# Side-chain swaps in a minibinder against UPF0125 protein DD979_07545

The site on UPF0125 protein DD979_07545 posed a problem of mixed chemistry. Its strands and loops placed small nonpolar side chains and exposed backbone among arginines and glutamates, so a binder had to cover hydrophobic surface while accommodating charged groups that are costly to remove from water.

Target sequence: MTPVLVEVAYALAEKQRIYLLEVEPGTTAREAAMRAPIQGDFPHVDVAGSDLGVFGKAVRDDHILREGDRVEIYRALIADPKQVRKQRAAAGKPKKRVKRSR

Starting design, a helical minibinder of 78 residues: SELERAQAYNRAENRSLILLGRFKIEIERLGASRGQRRIIANDALRIIRRYLEENLVPDDAEELMAYIEELFDEVVNQ

Predicted structure:
Amino acid sequence: MTPVLVEVAYALAEKQRIYLLEVEPGTTAREAAMRAPIQGDFPHVDVAGSDLGVFGKAVRDDHILREGDRVEIYRALIADPKQVRKQRAAAGKPKKRVKRSR
Amino acid sequence: SELERAQAYNRAENRSLILLGRFKIEIERLGASRGQRRIIANDALRIIRRYLEENLVPDDAEELMAYIEELFDEVVNQ
């Protein structure tokens, strides 16, 4: 009967938000994602249609949340992954890392 | 394959950006000095690097890690 404390998070490079929610036991990842007030900060996000994860692992909508879980709402997969990497590597090649030493 | 690789990269990037947000919240709450911000950032970057290396092909992990490090560096130095 004790509420389950979970987080719901969404992030862009320039803006990140993490929402703390108290939910009933048995609440699913999709239900928690839909309850977070994300549209107030990110009006463009289709929360109902977004892929979800918990701590970096993809989960189904019906994943039952546990105390301390962080639901991650993922941005839509861009049809051209090269364009996404172009955005991140705008300065060209990574200057700080030419190759990894072991 | 190609789709799976793209999906893994997308999840890793999104998770890393969420952790950047947590870092910003933490350093603001602590009133962290630049030196303290660097220490906290390094802890977060270690966690991120491990995840990237475990979940992405090496070239993608290296590329994303460099990008995420730049974002953390900017916040440390603000």

The starting design met the target mainly through helix 1, with Tyr51 reaching in from helix 2. Each mutant was made from, and compared with, the best design up to that point, called the reference. All structures and binding effects described here were predicted by computation, and none was measured experimentally.

## Arginine 15 to proline and tyrosine 51 to phenylalanine

The mutant combining arginine 15 to proline with tyrosine 51 to phenylalanine was predicted to be a far weaker binder than the reference. Both original residues had rested on target Gly56, and Tyr51 had hydrogen-bonded to its backbone. The mutant could not be placed reliably. Proline may have disrupted helix 1, and phenylalanine lacked the hydrogen-bonding hydroxyl, but the two effects were not separated.

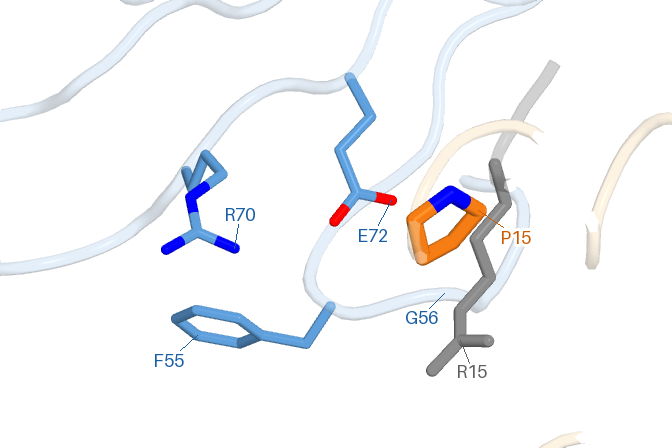
Arginine 15 to proline, with the old side chain gray, the new one orange and target Phe55, Gly56, Arg70 and Glu72 blue. Only one of the repeated predictions is pictured each time, with dashes for its possible hydrogen bonds; the text follows the consensus of the predictions, so the two can differ.

## Asparagine 10 to tryptophan

The asparagine 10 to tryptophan mutant was modelled as about as good a binder as the reference, which was retained. On helix 1, Asn10 had touched target Leu77 and hydrogen-bonded to the Arg75 backbone. Tryptophan also reached target Ala76, Ile78 and Gln87, but the binder shifted and its Arg11 left target Ala58 and Tyr74. The gains and losses may have cancelled.

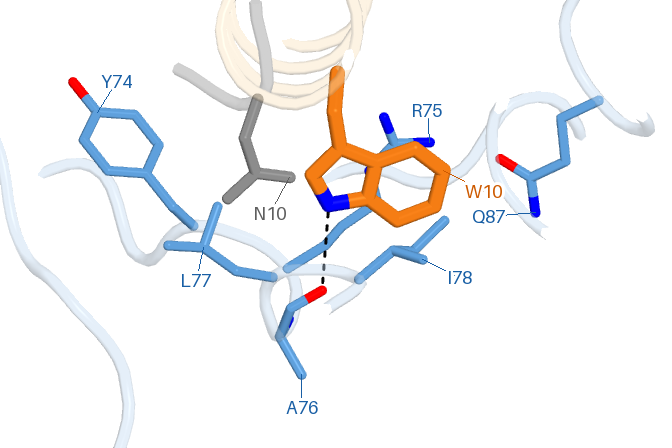
Asparagine 10 to tryptophan beside target Arg75, Ala76, Leu77, Ile78 and Gln87.

## Leucine 20 to asparagine

For predicted binding, leucine 20 to asparagine was highly detrimental. This helix 1 leucine had only grazed target Ala13 and Gln16, so direct contacts explained little. Asparagine made no lasting contact, the binder moved, and its Glu13 lost a salt bridge to target Arg88. Leucine, being nonpolar and better suited to a helix, may have supported the binder's own structure.

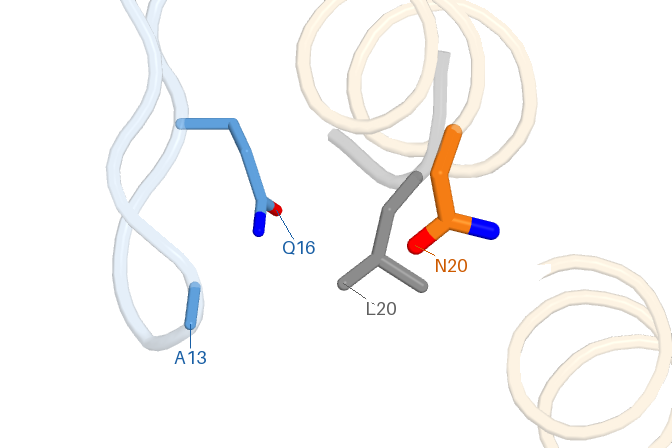
Leucine 20 to asparagine near target Ala13 and Gln16.

## Glutamate 13 to tyrosine

As a variant of the reference, glutamate 13 to tyrosine was computed to be a much weaker binder. From helix 1, Glu13 had formed salt bridges with target Arg75 and Arg88. Tyrosine merely lay against Arg88, and in the altered pose binder Asn14 lost a hydrogen bond to target Arg75. A neutral ring apparently could not replace a negative charge between two arginines.

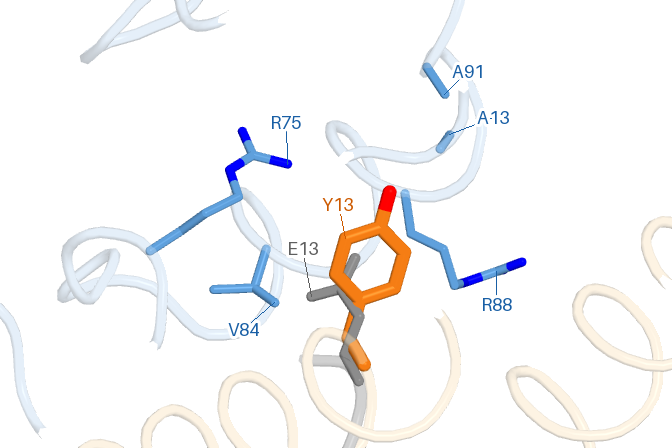
Glutamate 13 to tyrosine with target Arg75, Val84 and Arg88.

## Isoleucine 18 to tryptophan

The isoleucine 18 to tryptophan mutant was a far worse binder than the reference in the prediction. Binder Ile18, on helix 1, had nestled against Ala9, Arg70 and Glu72 on the target's strands. No dependable arrangement emerged with tryptophan, whose double ring was probably too large for that space.

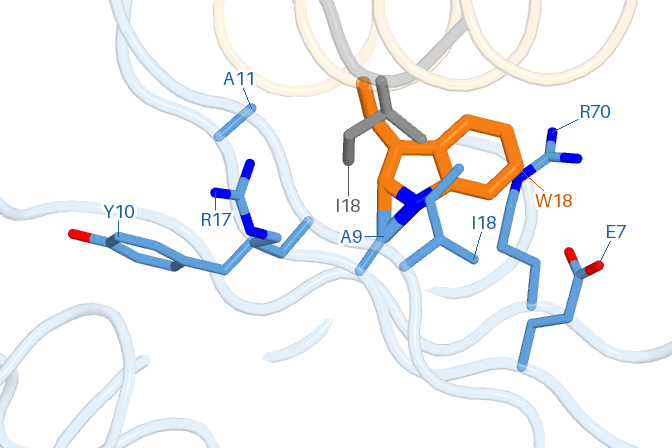
Isoleucine 18 to tryptophan with target Glu7, Ala9, Ala11, Ile18 and Arg70.

## Glutamate 13 to arginine and glutamate 62 to arginine

Together, glutamate 13 to arginine and glutamate 62 to arginine were very damaging to modelled binding. Position 13 lost both salt bridges and now held a positive charge near target Arg75, and the pose changed. Position 62, on helix 3, had no stable contact in either form. Charge reversal at 13 was the likelier cause, although it was not tested alone.

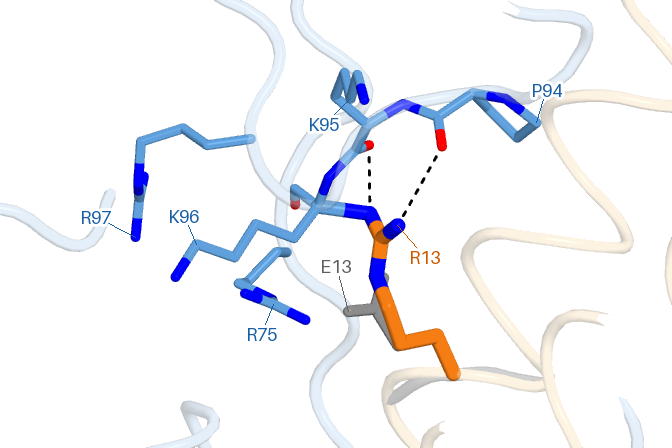
Glutamate 13 to arginine, with the old binder overlaid on the new pose, near target Arg75 and Pro94 to Arg97.

## Glutamate 62 to tyrosine

Glutamate 62 to tyrosine gave a binder expected to be about as effective as the reference, and the swap was not kept. Neither side chain engaged the target consistently from helix 3, which probably explained why exchanging a charge for a ring mattered so little.

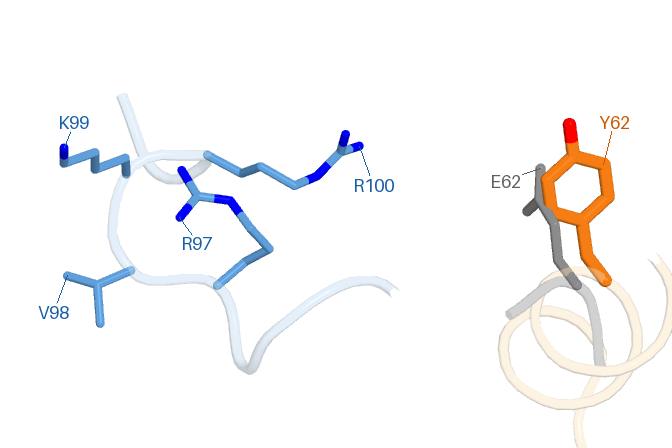
Glutamate 62 to tyrosine with target Arg97, Val98, Lys99 and Arg100.

## Glutamate 53 to aspartate

The glutamate 53 to aspartate mutant was predicted to bind about as well as the reference and did not replace it. The swap shortened a helix 2 side chain while preserving its charge, and neither form had a persistent partner on the target.

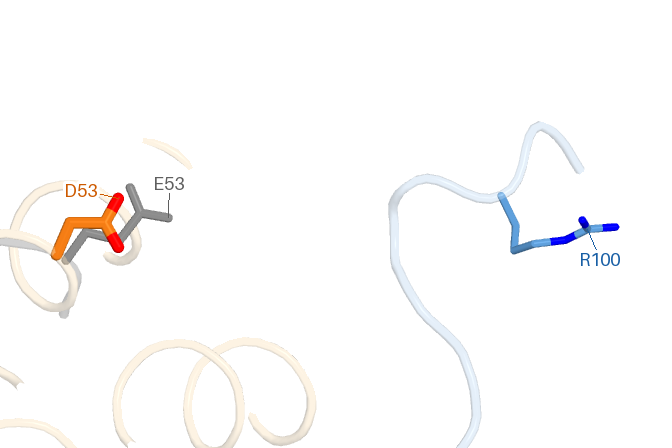
Glutamate 53 to aspartate with target Arg100.

## Asparagine 14 to serine and arginine 22 to lysine

For computed binding, asparagine 14 to serine with arginine 22 to lysine was beneficial, and this helix 1 double mutant became the reference. Serine stayed against target Tyr74 but gave up asparagine's hydrogen bonds to Arg75. Lysine, like arginine, formed a salt bridge with target Glu7, touched target Ile18 and lay near the like charge of Arg70.

As the binder resettled, its Asn10 gained a hydrogen bond to target Arg75, and its Glu13 leaned on that arginine while losing the bridge to Arg88. The smaller serine may have allowed a better fit around Arg75, but neither swap could be credited individually.

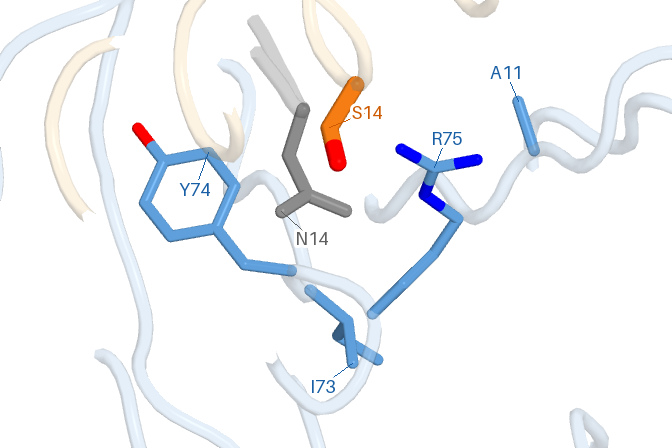
Asparagine 14 to serine beside target Ala11, Ile73, Tyr74 and Arg75.

## Arginine 15 to asparagine and glutamate 63 to aspartate

With arginine 15 to asparagine and glutamate 63 to aspartate, the design was modelled as a roughly equal binder, and the reference stood. Asparagine removed a positive charge near target Arg70 but only brushed Gly56, Glu72 and Tyr74. Binder position 63, on helix 3, held no regular contact before or after. Any relief of repulsion may have been offset by a shift that cost binder Asn10 a hydrogen bond to target Arg75.

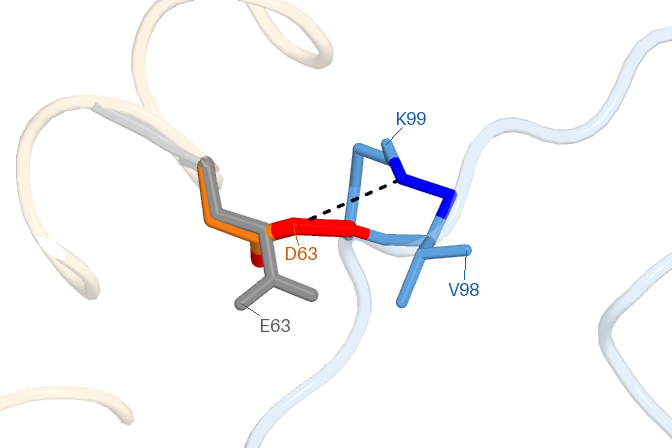
Glutamate 63 to aspartate, with the old binder overlaid on the new pose, near target Val98 and Lys99.

## Leucine 17 to valine

The leucine 17 to valine mutant was predicted to be a worse binder than the reference. Leu17, on helix 1, had covered target Ala11, Leu12 and Ala13. Valine exchanged Ala13 for Gln16, and binder Ala6 slipped off target Leu77. Gains elsewhere, including the bridge from binder Glu13 to target Arg88, did not compensate. Leucine's longer reach probably suited this nonpolar patch better.

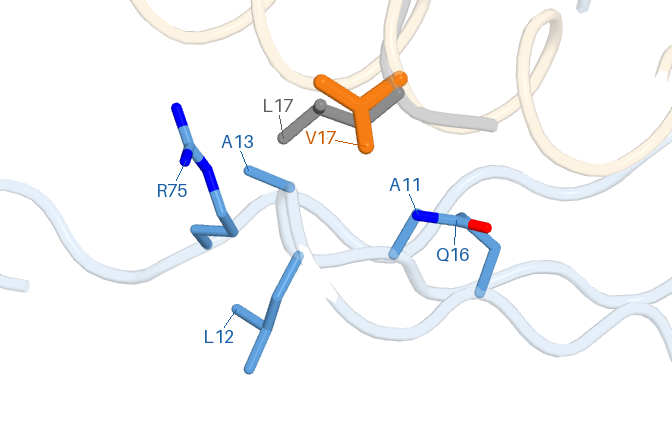
Leucine 17 to valine against target Ala11, Leu12, Ala13 and Gln16.

## Tyrosine 9 to alanine

Tyrosine 9 to alanine benefited predicted binding and was carried into the reference. Tyr9, on helix 1, had contacted target Arg88 in the starting design but by now had no stable partner, and alanine found none. Elsewhere, binder Glu13 regained its bridge to target Arg88, Ser14 hydrogen-bonded to the target's Arg75 backbone and Leu17 met that same residue, although binder Ala6 left target Leu77. Replacing an idle ring with a small, helix-favoring residue may have helped its neighbors settle.

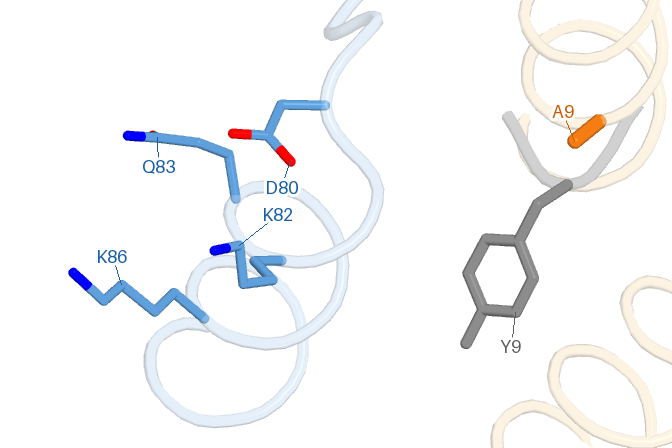
Tyrosine 9 to alanine with target Asp80, Lys82, Gln83 and Lys86.

## Arginine 15 to tyrosine

As a variant of the reference, arginine 15 to tyrosine was computed to be a stronger binder, and it became the new reference. Arginine had sat near positively charged target Arg70, whereas tyrosine lay against Phe55 and Gly56 in a target loop. Binder Ile25 also gained contact with target Ile18. Because asparagine had removed the same charge without benefit in an earlier double mutant, the ring's packing seemed the more likely source of the gain.

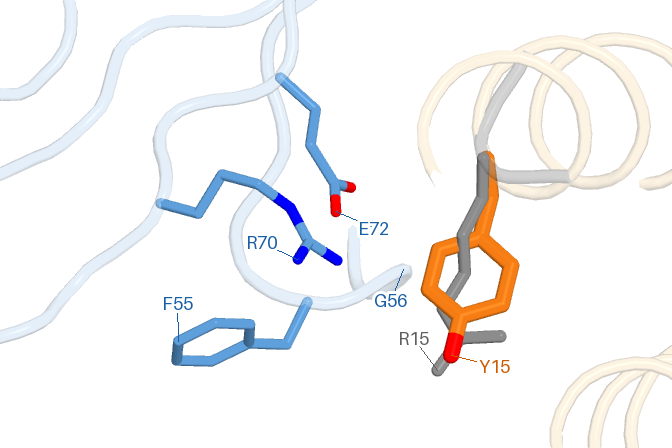
Arginine 15 to tyrosine with target Phe55, Gly56, Arg70 and Glu72.

## Tyrosine 67 to arginine

The tyrosine 67 to arginine mutant was about as good a binder as the reference in the model and was not adopted. Tyr67 had touched target Arg88 from helix 3. Arginine lost that contact, and binder Leu17 parted from target Arg75, suggesting that neither interaction was essential.

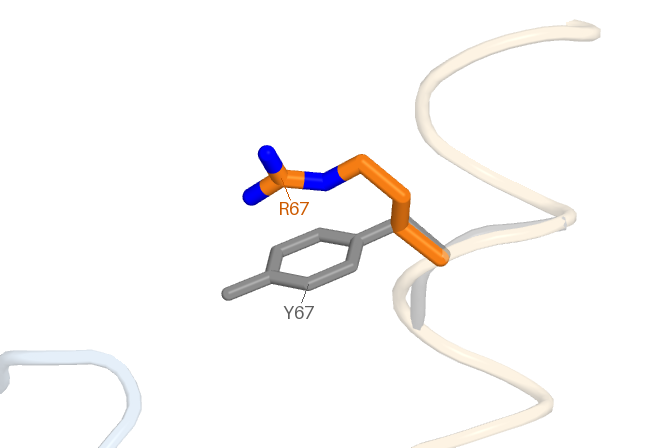
Tyrosine 67 to arginine, with the old binder overlaid on the new pose and no target residue near enough to draw.

## Isoleucine 18 to lysine

For expected binding, isoleucine 18 to lysine was severely detrimental. The fit against target Ala9, Arg70 and Glu72 gave way to an uncertain placement. Although target Glu72 offered an opposite charge, lysine would presumably have been partly buried beside Arg70. Together with the tryptophan mutant, this pointed to a need for a compact hydrophobic side chain.

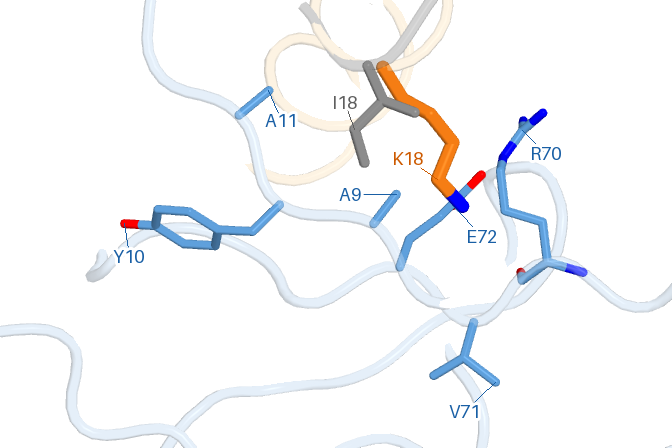
Isoleucine 18 to lysine, with the mutant overlaid on the earlier design's pose, near target Ala9, Arg70 and Glu72.

## Glutamate 70 to aspartate

Glutamate 70 to aspartate yielded a binder predicted to be about equally effective, leaving the reference unchanged. Neither acid made sustained contact from this helix 3 position, so side-chain length probably had little bearing on the interface.

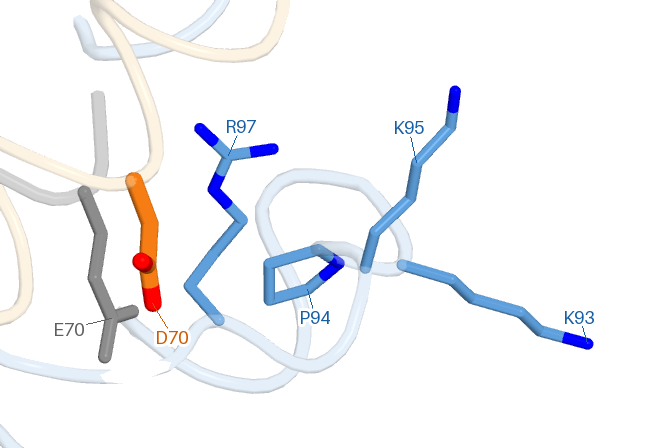
Glutamate 70 to aspartate with target Lys93, Pro94, Lys95 and Arg97.

## Leucine 3 to phenylalanine and tyrosine 51 to glycine

The mutant carrying leucine 3 to phenylalanine and tyrosine 51 to glycine was modelled as a worse binder than the reference. Early in helix 1, phenylalanine rested on target Leu77, which leucine had scarcely reached. Glycine lost Tyr51's packing and hydrogen bond at target Gly56, and binder Arg11 left target Ala58. These losses, and perhaps a more flexible helix 2, plausibly outweighed the new contact, though neither swap was isolated.

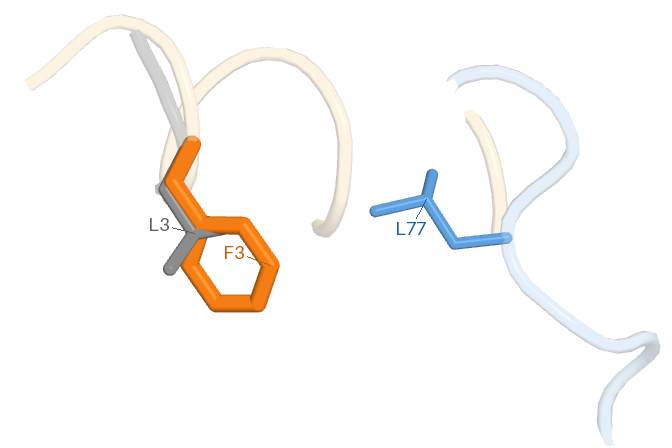
Leucine 3 to phenylalanine, with the old binder overlaid on the new pose, beside target Leu77.

## The final design and what the target favored

The best design carried tyrosine 9 to alanine, asparagine 14 to serine, arginine 15 to tyrosine and arginine 22 to lysine. It was predicted to bind far better than the starting design, with a confidently modelled interface.

Final sequence: SELERAQAANRAESYSLILLGKFKIEIERLGASRGQRRIIANDALRIIRRYLEENLVPDDAEELMAYIEELFDEVVNQ

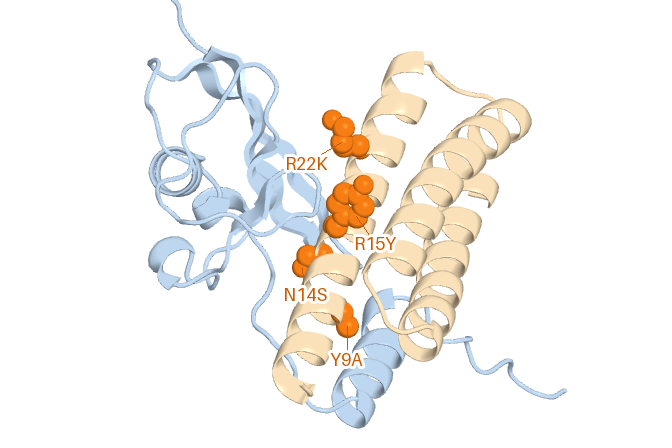
The final complex, with the target pale blue, the binder pale orange and side chains that differ from the start as orange spheres.

The predictions favored an interface carried by helix 1. It needed an acid at position 13 for target Arg75 and Arg88, leucine at 17 over target Ala11 to Ala13, and a compact hydrophobic residue at 18 against target Ala9, Arg70 and Glu72. Tyrosine at 15 suited the target's Phe55 and Gly56, alanine was preferred to tyrosine at 9, and serine at 14 with lysine at 22 was favored as a pair. Binder Leu20 mattered despite little contact, and Tyr51 appeared worth keeping, though it was changed only in double mutants.

The predictions argued against losing the acid at 13, shortening 17, adding bulk or charge at 18, placing a polar residue such as asparagine at 20 and, less certainly, putting proline or glycine within the contacting helices. A larger residue at 10 and the swaps at peripheral positions 53, 62, 63, 67 and 70 offered no predicted advantage.